# Design review of a minibinder against ribosomal protein bS6

The starting design was a helical minibinder of 94 residues that laid its first and third helices across the β-sheet of the target, small ribosomal subunit protein bS6 from Aquificota.

Target sequence: MRYYELVFVLKPTLTEEEISSKVESVQSLITSNGGEIYNFEKWGRKELAYPIQNFNSGYYFIINFKTENYELPSKLEYNLRLDEDVIRFLAFKTKPPKKEEVKEETSAEKVEAAE

Starting binder sequence: QEESEEEKEVRKELILFLLGLLDEADRLYEDGSPGKIEEFKEFVWDKVDDKLDEIVKKYKLKKSKDRNKETAKDYVENYFSLLERYLRSSSSQQ

Computed backbone of the complex, before any changes:
């Protein structure tokens, strides 16, 4: 089991409906390929330190997911790189969230403290 | 320990900061010079340390600077790996 954090930035010219559709598409890509999303954050519109494709701002989103499909991060990056509405992204391998495991942590999980 | 709401905000600020540095890396390494990577890594560590000091003051964190430094180490090392892939892709002369 591996844990990841995806940060992605959408064009500031997208409508609310286009943003929602794109976010759902990214989430579906993760869940359809064996990822389980356990956190999602909207950071809103932020200025870019340097323009990308003539944009000086973008909409920032965070998705935390876990998966046993270790090809998922590569597939995710491949699709995001090709998506013209996604102007920037980073995917990090992260440590397991202790809050995520609390809901299931009533028994044997301390043996797998490395999660 | 569970990540507190405060620790989540610290992580968010650090991620936004690192994304901004990736934009600067794109501009600074257009020629793909490998020798500049090591200088840039040192620059990034200096900027991360300054940013952590800023965050500690903003959120009045006493004990968690060392913990946040360990978290930042993990993100920065991942960032350097991504940066090297990014710079090699850009230098492929697209």
């Amino acid at each position: 089991m591996r844990y990841y954090e995806l940060v992605f930035v959408l064009k500031p010219t997208l409508t609310e409906e286009e943003i929602s559709s794109k976010v759902e598409s990214v989430q579906s890509l993760i869940t359809s390929n064996g990822g389980e999303i356990y956190n999602f954050e909207k950071w809103g519109r932020k200025e870019l330190a340097y323009p990308i494709q003539n944009f000086n701002s973008g909409y920032y989103f965070i998705i935390n997911f876990k998966t046993e499909n270790y090809e998922l991060p590569s597939k995710l990056e491949y699709n995001l790189r090709l998506d013209e509405d996604v102007i920037r992204f980073l995917a990090f391998k992260t440590k397991p969230p202790k809050k995520e495991e609390v809901k299931e942590e009533t028994s044997a999980e301390k043996v797998e403290a490395a999660e | 320990q569970e990540e507190s709401e405060e620790e989540k905000e610290v992580r968010k600020e650090l991620i936004l900061f690192l994304l901004g540095l990736l934009d600067e890396a794109d501009r600074l390494y257009e020629d793909g010079s490998p020798g500049k990577i090591e200088e840039f890594k040192e620059f990034v560590w200096d900027k991360v340390d300054d940013k952590l000091d800023e965050i500690v003051k903003k959120y009045k964190l006493k004990k968690s600077k060392d913990r946040n430094k360990e978290t930042a180490k993990d993100y920065v090392e991942n960032y350097f790996s991504l940066l090297e892939r990014y710079l090699r892709s850009s230098s492929s002369q697209q």

All structures and mutation effects described here were computed, and none came from experiment. Target residues are labelled as such, and all others belong to the binder.

Along helix 1, Arg11 formed salt bridges with target Glu5 and Glu41, while Lys12 and Ile15 lay against target Trp43. Leu16, Leu19 and Leu22 together covered target Tyr60, Arg88 and Leu90, and Asp23 paired with target Arg88. From helix 3, Tyr75 and Asn78 met target Phe92, Asp74 paired with target Lys95, and Arg85 with target Glu77.

1. When introduced together, Leu16→Val, Glu24→Met and Asn78→Ala improved predicted binding. In helix 1, Val16 kept the contact with target Tyr60 and added target Lys46, while Met24 reached target Tyr50 where glutamate had found no steady partner. Ala78 in helix 3 stayed on target Phe92. The binder shifted, bringing Tyr75 onto target Val7 and Leu90 at the cost of some helix 1 contacts. More nonpolar packing may have helped, but no single mutation could be credited. This mutant became the incumbent, the design on which further mutations were made.

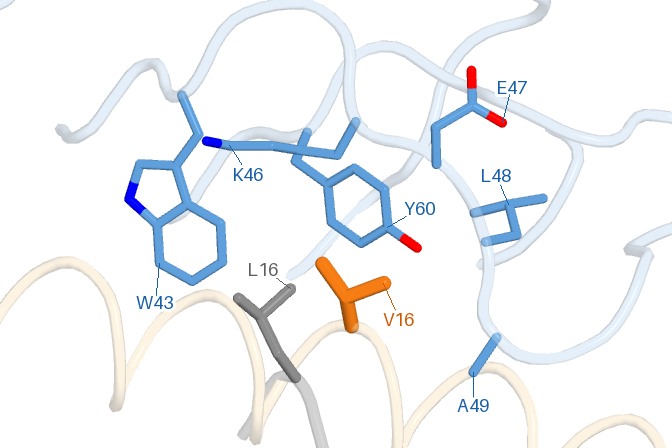
Leu16→Val near target Trp43, Lys46 and Tyr60, with the old side chain gray, the new one orange and target residues blue. Only one of the repeated predictions is pictured each time, with dashes for its possible hydrogen bonds; only those that persist from model to model count as bonds in the text.

2. Modeling suggested that, upon Lys8→Tyr and Arg11→Phe, the binder lost much of its affinity, and it could not be placed reliably. Lys8 in helix 1 had made no steady contact, but Arg11 had paired with target Glu41. Phenylalanine cannot form that salt bridge, a plausible cause that the double mutant did not isolate.

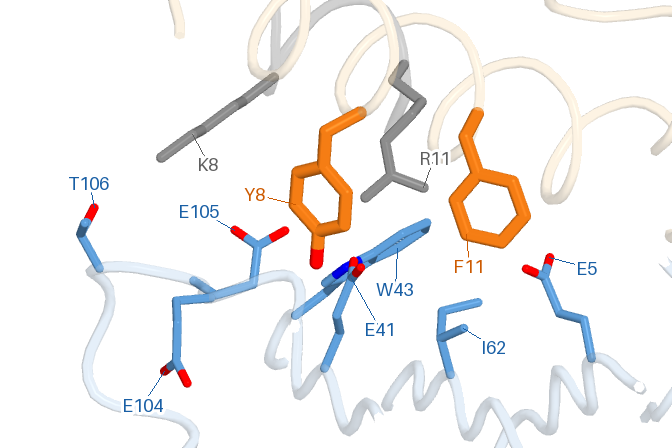
Arg11→Phe and Lys8→Tyr, laid onto the earlier design's pose, with target Glu5, Glu41 and Trp43.

3. In the presence of Lys12→Gln, modeled binding appeared enhanced. Glutamine still lay on target Trp43 and added a hydrogen bond to target Lys46; farther along, Arg27 bonded to the backbone of target Pro51. A neutral hydrogen-bond acceptor probably suited the neighboring lysine better than another positive charge. Gln12 was carried forward.

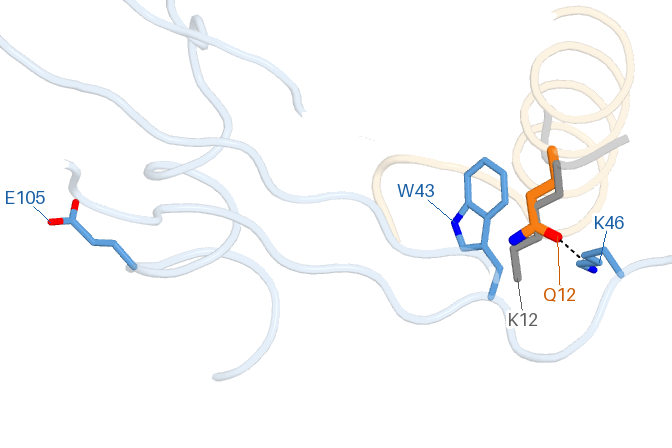
Lys12→Gln beside target Trp43 and Lys46.

4. The mutant carrying Leu19→Phe underperformed the incumbent in predicted binding. Leucine had rested on target Val7 and Tyr60. The ring kept both and also reached target Val9, Arg88, Phe89 and Leu90, while a salt bridge between Glu70 and target Lys95 disappeared. Touching more residues did not mean a better fit, perhaps because the rigid ring crowded this part of the sheet.

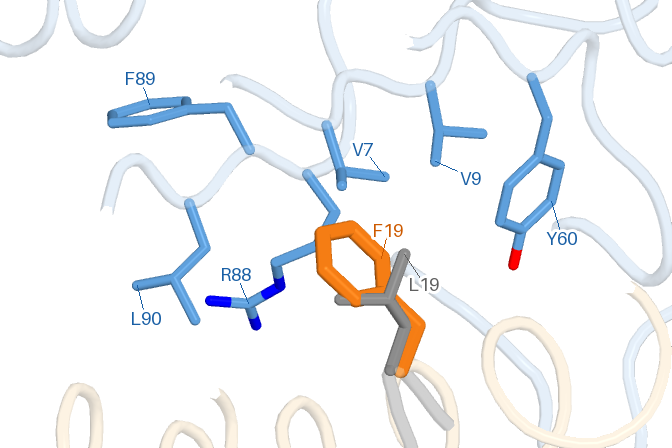
Leu19→Phe among target Val7, Val9, Tyr60, Arg88 and Leu90.

5. Introduced alone, Arg11→Val impaired predicted binding. The salt bridge to target Glu41 vanished, and the short, uncharged valine found no lasting contact. The links from Arg27 to target Pro51 and from Glu70 to target Lys95 also went. This suggested that the acidic patch called for a long, positive side chain.

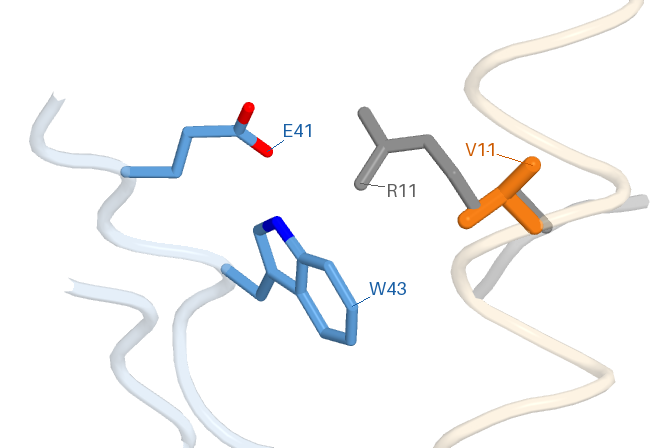
Arg11→Val with target Glu41 and Trp43.

6. Upon Val16→Lys, Asp74→Trp and Ala78→Arg, modeling indicated a large loss of affinity and gave no dependable pose. Val16 had touched target Lys46 and Tyr60, Asp74 target Phe92, and Ala78 target Leu90 and Phe92. Placing lysine beside a target lysine, or bulky residues where helix 3 met the sheet, could each have been responsible.

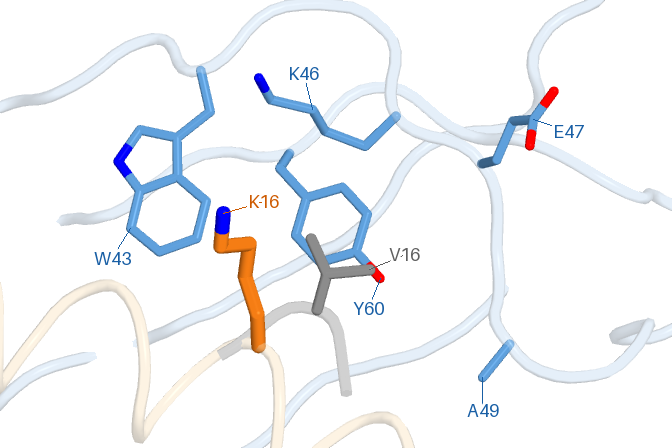
Val16→Lys near target Trp43, Lys46 and Tyr60.

7. With Glu2→Arg and Leu22→Ala present, computed binding appeared greatly diminished. Position 2, in the N-terminal loop, held no steady contact in either form. Ala22 touched target Arg88 but lacked the hydrogen bond that the Leu22 backbone had made to it. The binder moved, and Asp74 left target Phe92. Lost bulk at position 22 seemed the likelier cause, though it was not tested separately.

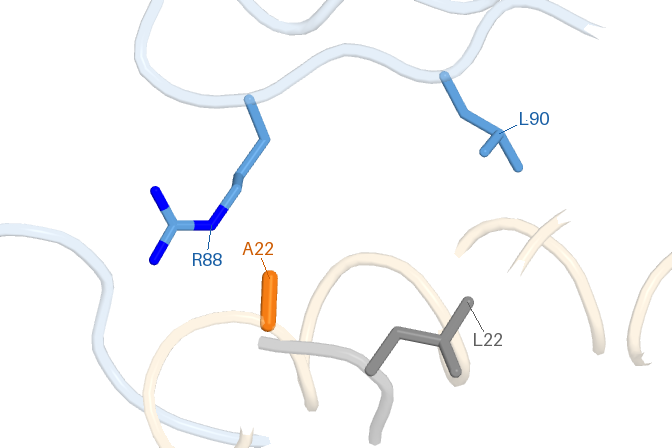
Leu22→Ala beside target Arg88 and Leu90.

8. The binder carrying Glu6→Leu fell far short of the incumbent in predicted binding, and its placement became uncertain. Glu6, early in helix 1, had no regular partner on the target, so the contacts did not explain this result.

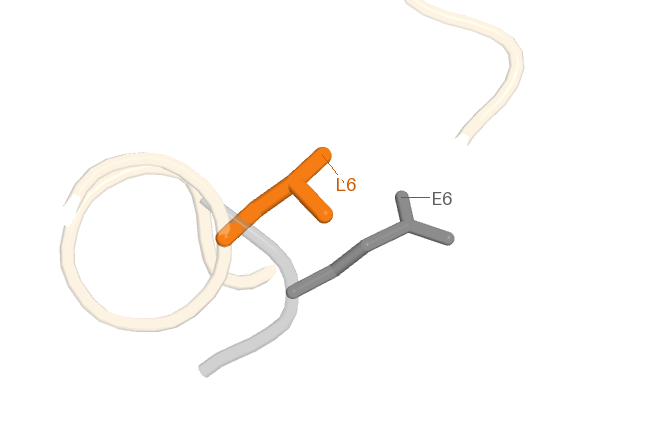
Glu6→Leu, laid onto the earlier design's pose, with no target residue close enough to draw.

9. When introduced into helix 1, Leu21→Asp, Asp23→Phe and Asp26→Ser severely impaired predicted binding, leaving no trustworthy model of the complex. Both original aspartates had formed salt bridges with target Arg88, and Asp23 had also lain against target Ile52. Leu21 had only grazed target Tyr50. Stripping the arginine of its acidic partners was a likely cause, although the three effects could not be separated.

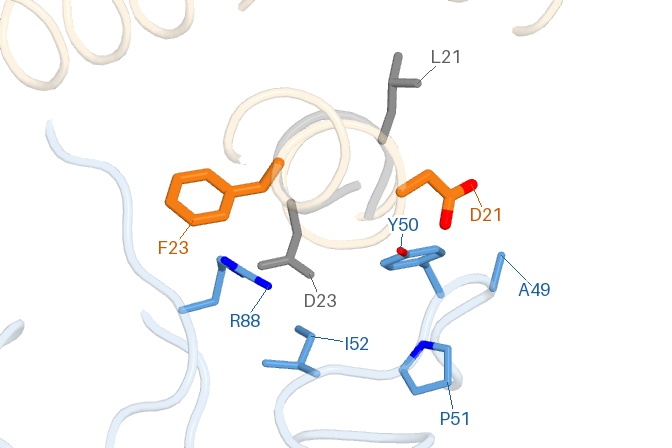
Asp23→Phe and Leu21→Asp with target Tyr50, Ile52 and Arg88.

10. Modeling suggested that the binder lost affinity upon Leu19→Gly. Glycine gave up the packing on target Val7 and Tyr60 and scarcely reached target Arg88. The pose changed, taking Tyr75 off target Val7 and Asp74 off target Phe92. Removing the side chain probably left nonpolar surface uncovered and may also have loosened the helix.

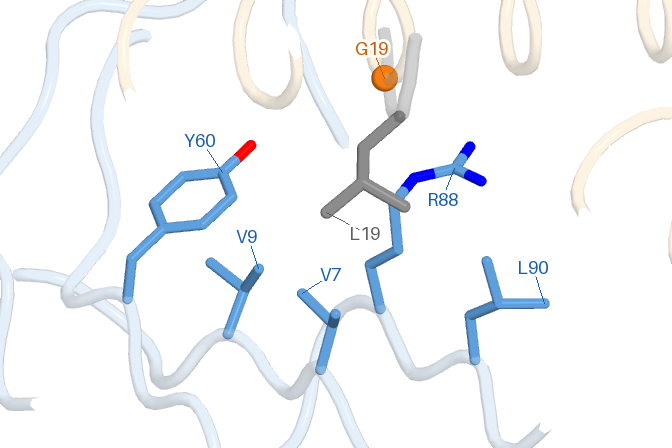
Leu19→Gly with target Val7, Tyr60 and Arg88.

11. In the presence of Val16→Leu, Leu19→Asn and Gly20→Thr, modeled binding appeared much weaker. Leu16 added target Trp43 and Thr20 settled on target Ala49 and Tyr50, but Asn19 exchanged target Val7 for target Arg88. Tyr75 also lost its hydrogen bond to target Glu5. A polar amide in leucine's nonpolar site may have outweighed the new contacts, but the other mutations could have contributed.

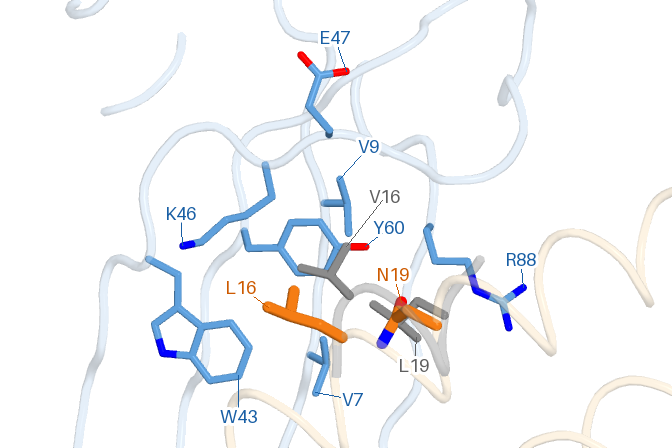
Leu19→Asn and Val16→Leu among target Val7, Trp43, Tyr60 and Arg88.

12. The mutant carrying Gly20→Ser outperformed the incumbent in predicted binding and replaced it. Glycine had merely brushed target Tyr50. Serine nestled against target Leu48, Tyr50 and Ile52 and hydrogen-bonded to the backbone of target Tyr50. Phe17 joined it on this loop, and the Val16 backbone bonded to target Tyr60. A small hydroxyl side chain apparently filled the gap without pushing the loop away.

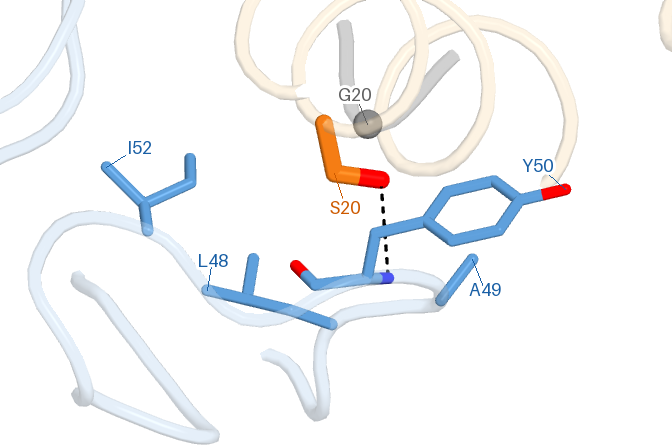
Gly20→Ser beside target Leu48, Ala49, Tyr50 and Ile52.

13. Introduced together, Glu2→Gln, Ser20→Leu and Leu21→Arg sharply impaired predicted binding, and no reliable pose emerged. Glu2 had lacked a steady contact, whereas Ser20 and Leu21 had both rested on target Tyr50. Leucine at position 20 removed the bonding hydroxyl and may have been too large, though the new charge at position 21 could also have mattered.

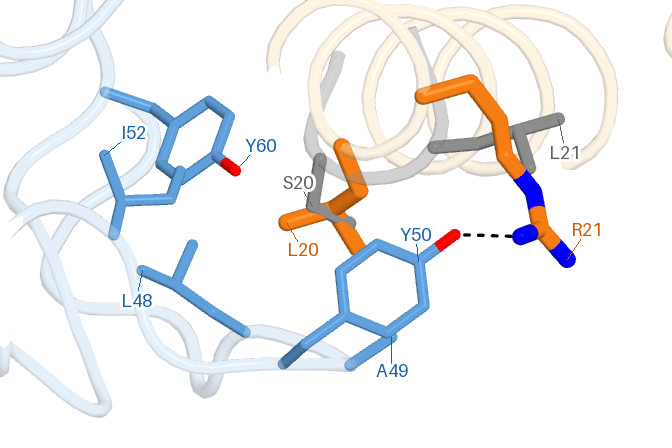
Ser20→Leu and Leu21→Arg with target Leu48, Tyr50 and Ile52.

14. Upon Leu22→Phe, the modeled binder gained affinity. In the incumbent, leucine only skimmed target Arg88 and Leu90; phenylalanine packed against the latter. Tyr75 gained packing on target Glu5, while Leu19 gave up target Leu90. The larger side chain seemed to span a gap between helix 1 and the sheet, and Phe22 was kept.

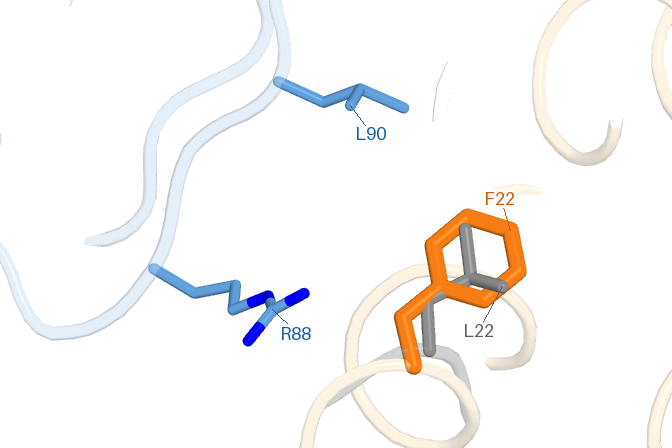
Leu22→Phe beside target Arg88 and Leu90.

15. With Leu19→Ala, predicted binding appeared greatly diminished. Leucine had contacted target Val7, Tyr60 and Arg88, of which alanine retained only the tyrosine. Helix 3 suffered too, as Ala78 left target Leu90. Like glycine, alanine was probably too small to fill the site.

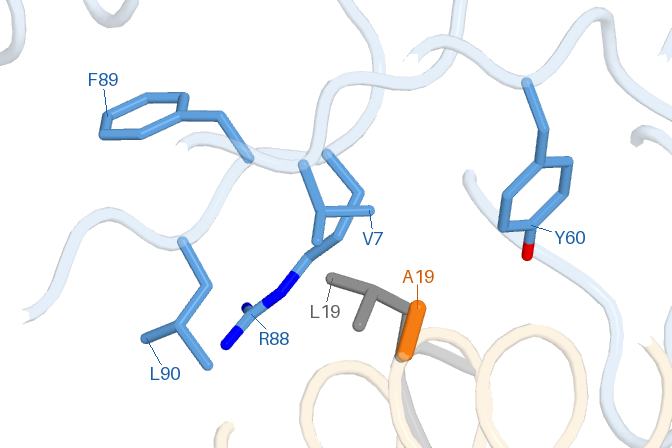
Leu19→Ala among target Val7, Tyr60, Arg88 and Leu90.

16. The binder carrying Arg85→Lys roughly matched the incumbent in predicted binding and was not adopted. This helix 3 arginine had been in only marginal contact with target Glu77, and lysine made no steady contact. With the charge preserved, there was apparently little to lose.

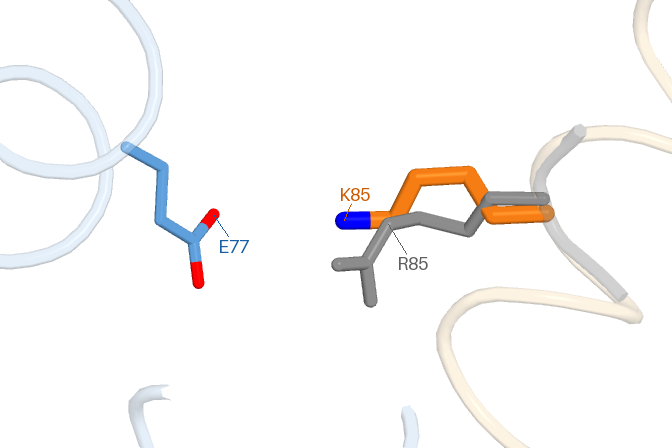
Arg85→Lys near target Glu77.

17. When introduced into the incumbent, Arg11→Leu and Gln12→Thr impaired computed binding. Leu11 lost the salt bridge to target Glu41 and hardly touched target Trp43. Thr12 lay against target Trp43 and Lys46 but lacked glutamine's hydrogen bond. Either lost polar link could have counted, and the first agreed with the result for valine at position 11.

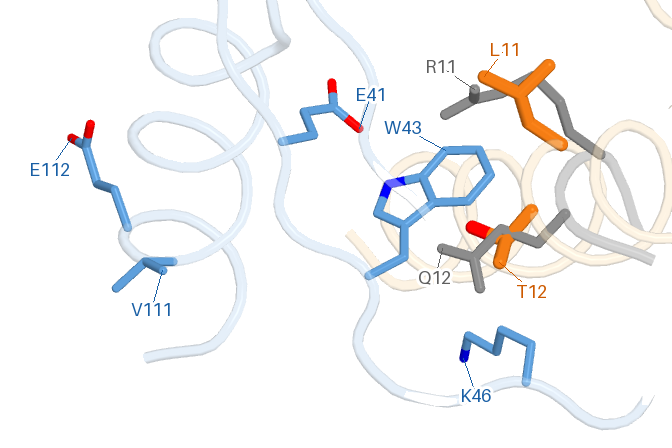
Gln12→Thr and Arg11→Leu with target Glu41, Trp43 and Lys46.

18. Modeling suggested that Val16→Met cost the binder affinity. Methionine touched target Trp43, Lys46 and Tyr60 as valine had, but the backbone hydrogen bond to that tyrosine was gone. Ser20 lost its packing on target Ile52, as did Asp23 on target Arg88. The longer side chain may have kept helix 1 from seating closely.

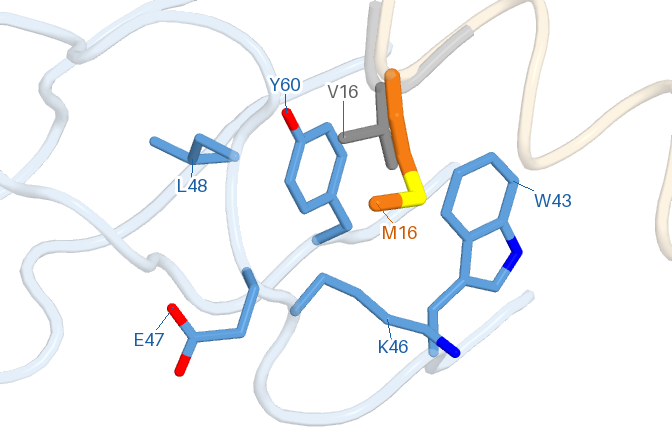
Val16→Met near target Trp43, Lys46 and Tyr60.

19. In the presence of Phe17→Tyr and Asp74→Arg, predicted binding appeared enhanced, and both were kept. Tyr17 preserved the ring contact with target Tyr50, added a hydrogen bond to it and reached target Ala49. Arg74 only grazed target Phe92, on which aspartate had packed, and Glu70 lost its salt bridge to target Lys95. The contacts pointed to the tyrosine hydroxyl as the benefit, but no mutant isolated it.

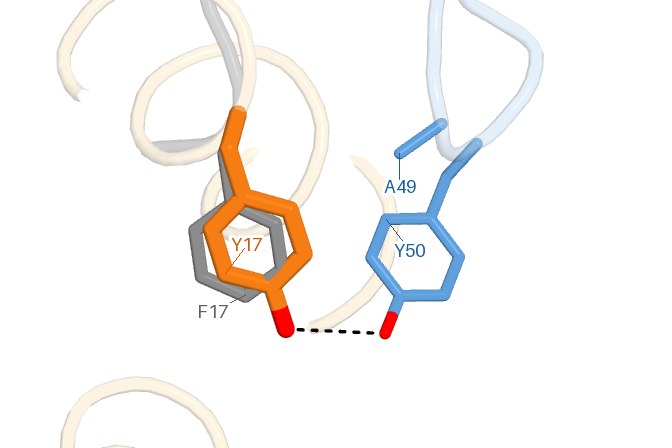
Phe17→Tyr beside target Ala49 and Tyr50.

Mutant 19 was the best design overall, with a confidently modeled interface and far better predicted binding than the start. It carried Lys12→Gln, Leu16→Val, Phe17→Tyr, Gly20→Ser, Leu22→Phe, Glu24→Met, Asp74→Arg and Asn78→Ala.

Final binder sequence: QEESEEEKEVRQELIVYLLSLFDMADRLYEDGSPGKIEEFKEFVWDKVDDKLDEIVKKYKLKKSKDRNKETAKRYVEAYFSLLERYLRSSSSQQ

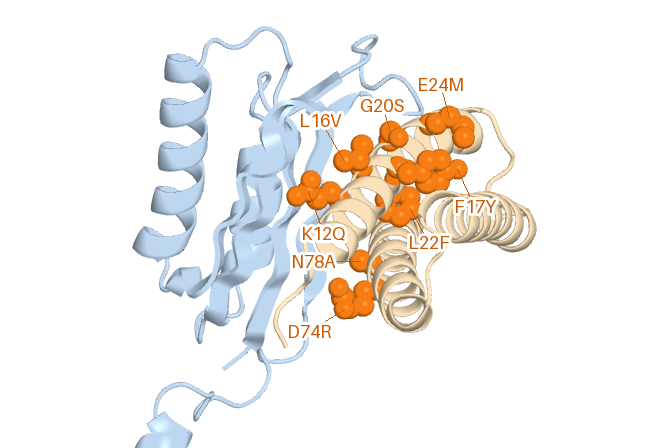
The final complex, with the target pale blue, the binder pale orange and side chains that differ from the start as orange spheres.

The predictions favored a helix 1 with closely sized nonpolar side chains: leucine at 19 against target Val7 and Tyr60, compact valine at 16 by target Trp43 and Tyr60, and phenylalanine at 22 on target Leu90. At the loop around target Tyr50, they favored a small serine at 20, accompanied by Tyr17, Leu21 and Met24, whose separate contributions were not established. On helix 3, Tyr75 and Ala78 covered target Leu90 and Phe92, though neither was tested alone.

Around this core, the predictions favored matching polar partners: arginine at 11 for target Glu41, glutamine at 12 for target Lys46 and, less certainly, aspartates at 23 and 26 for target Arg88. They weighed against shrinking or enlarging Leu19, lengthening Val16 and making position 11 nonpolar. Combined mutants also cast doubt on bulk at position 20, and the loss of Glu6 showed that a residue outside the interface was not necessarily safe to replace.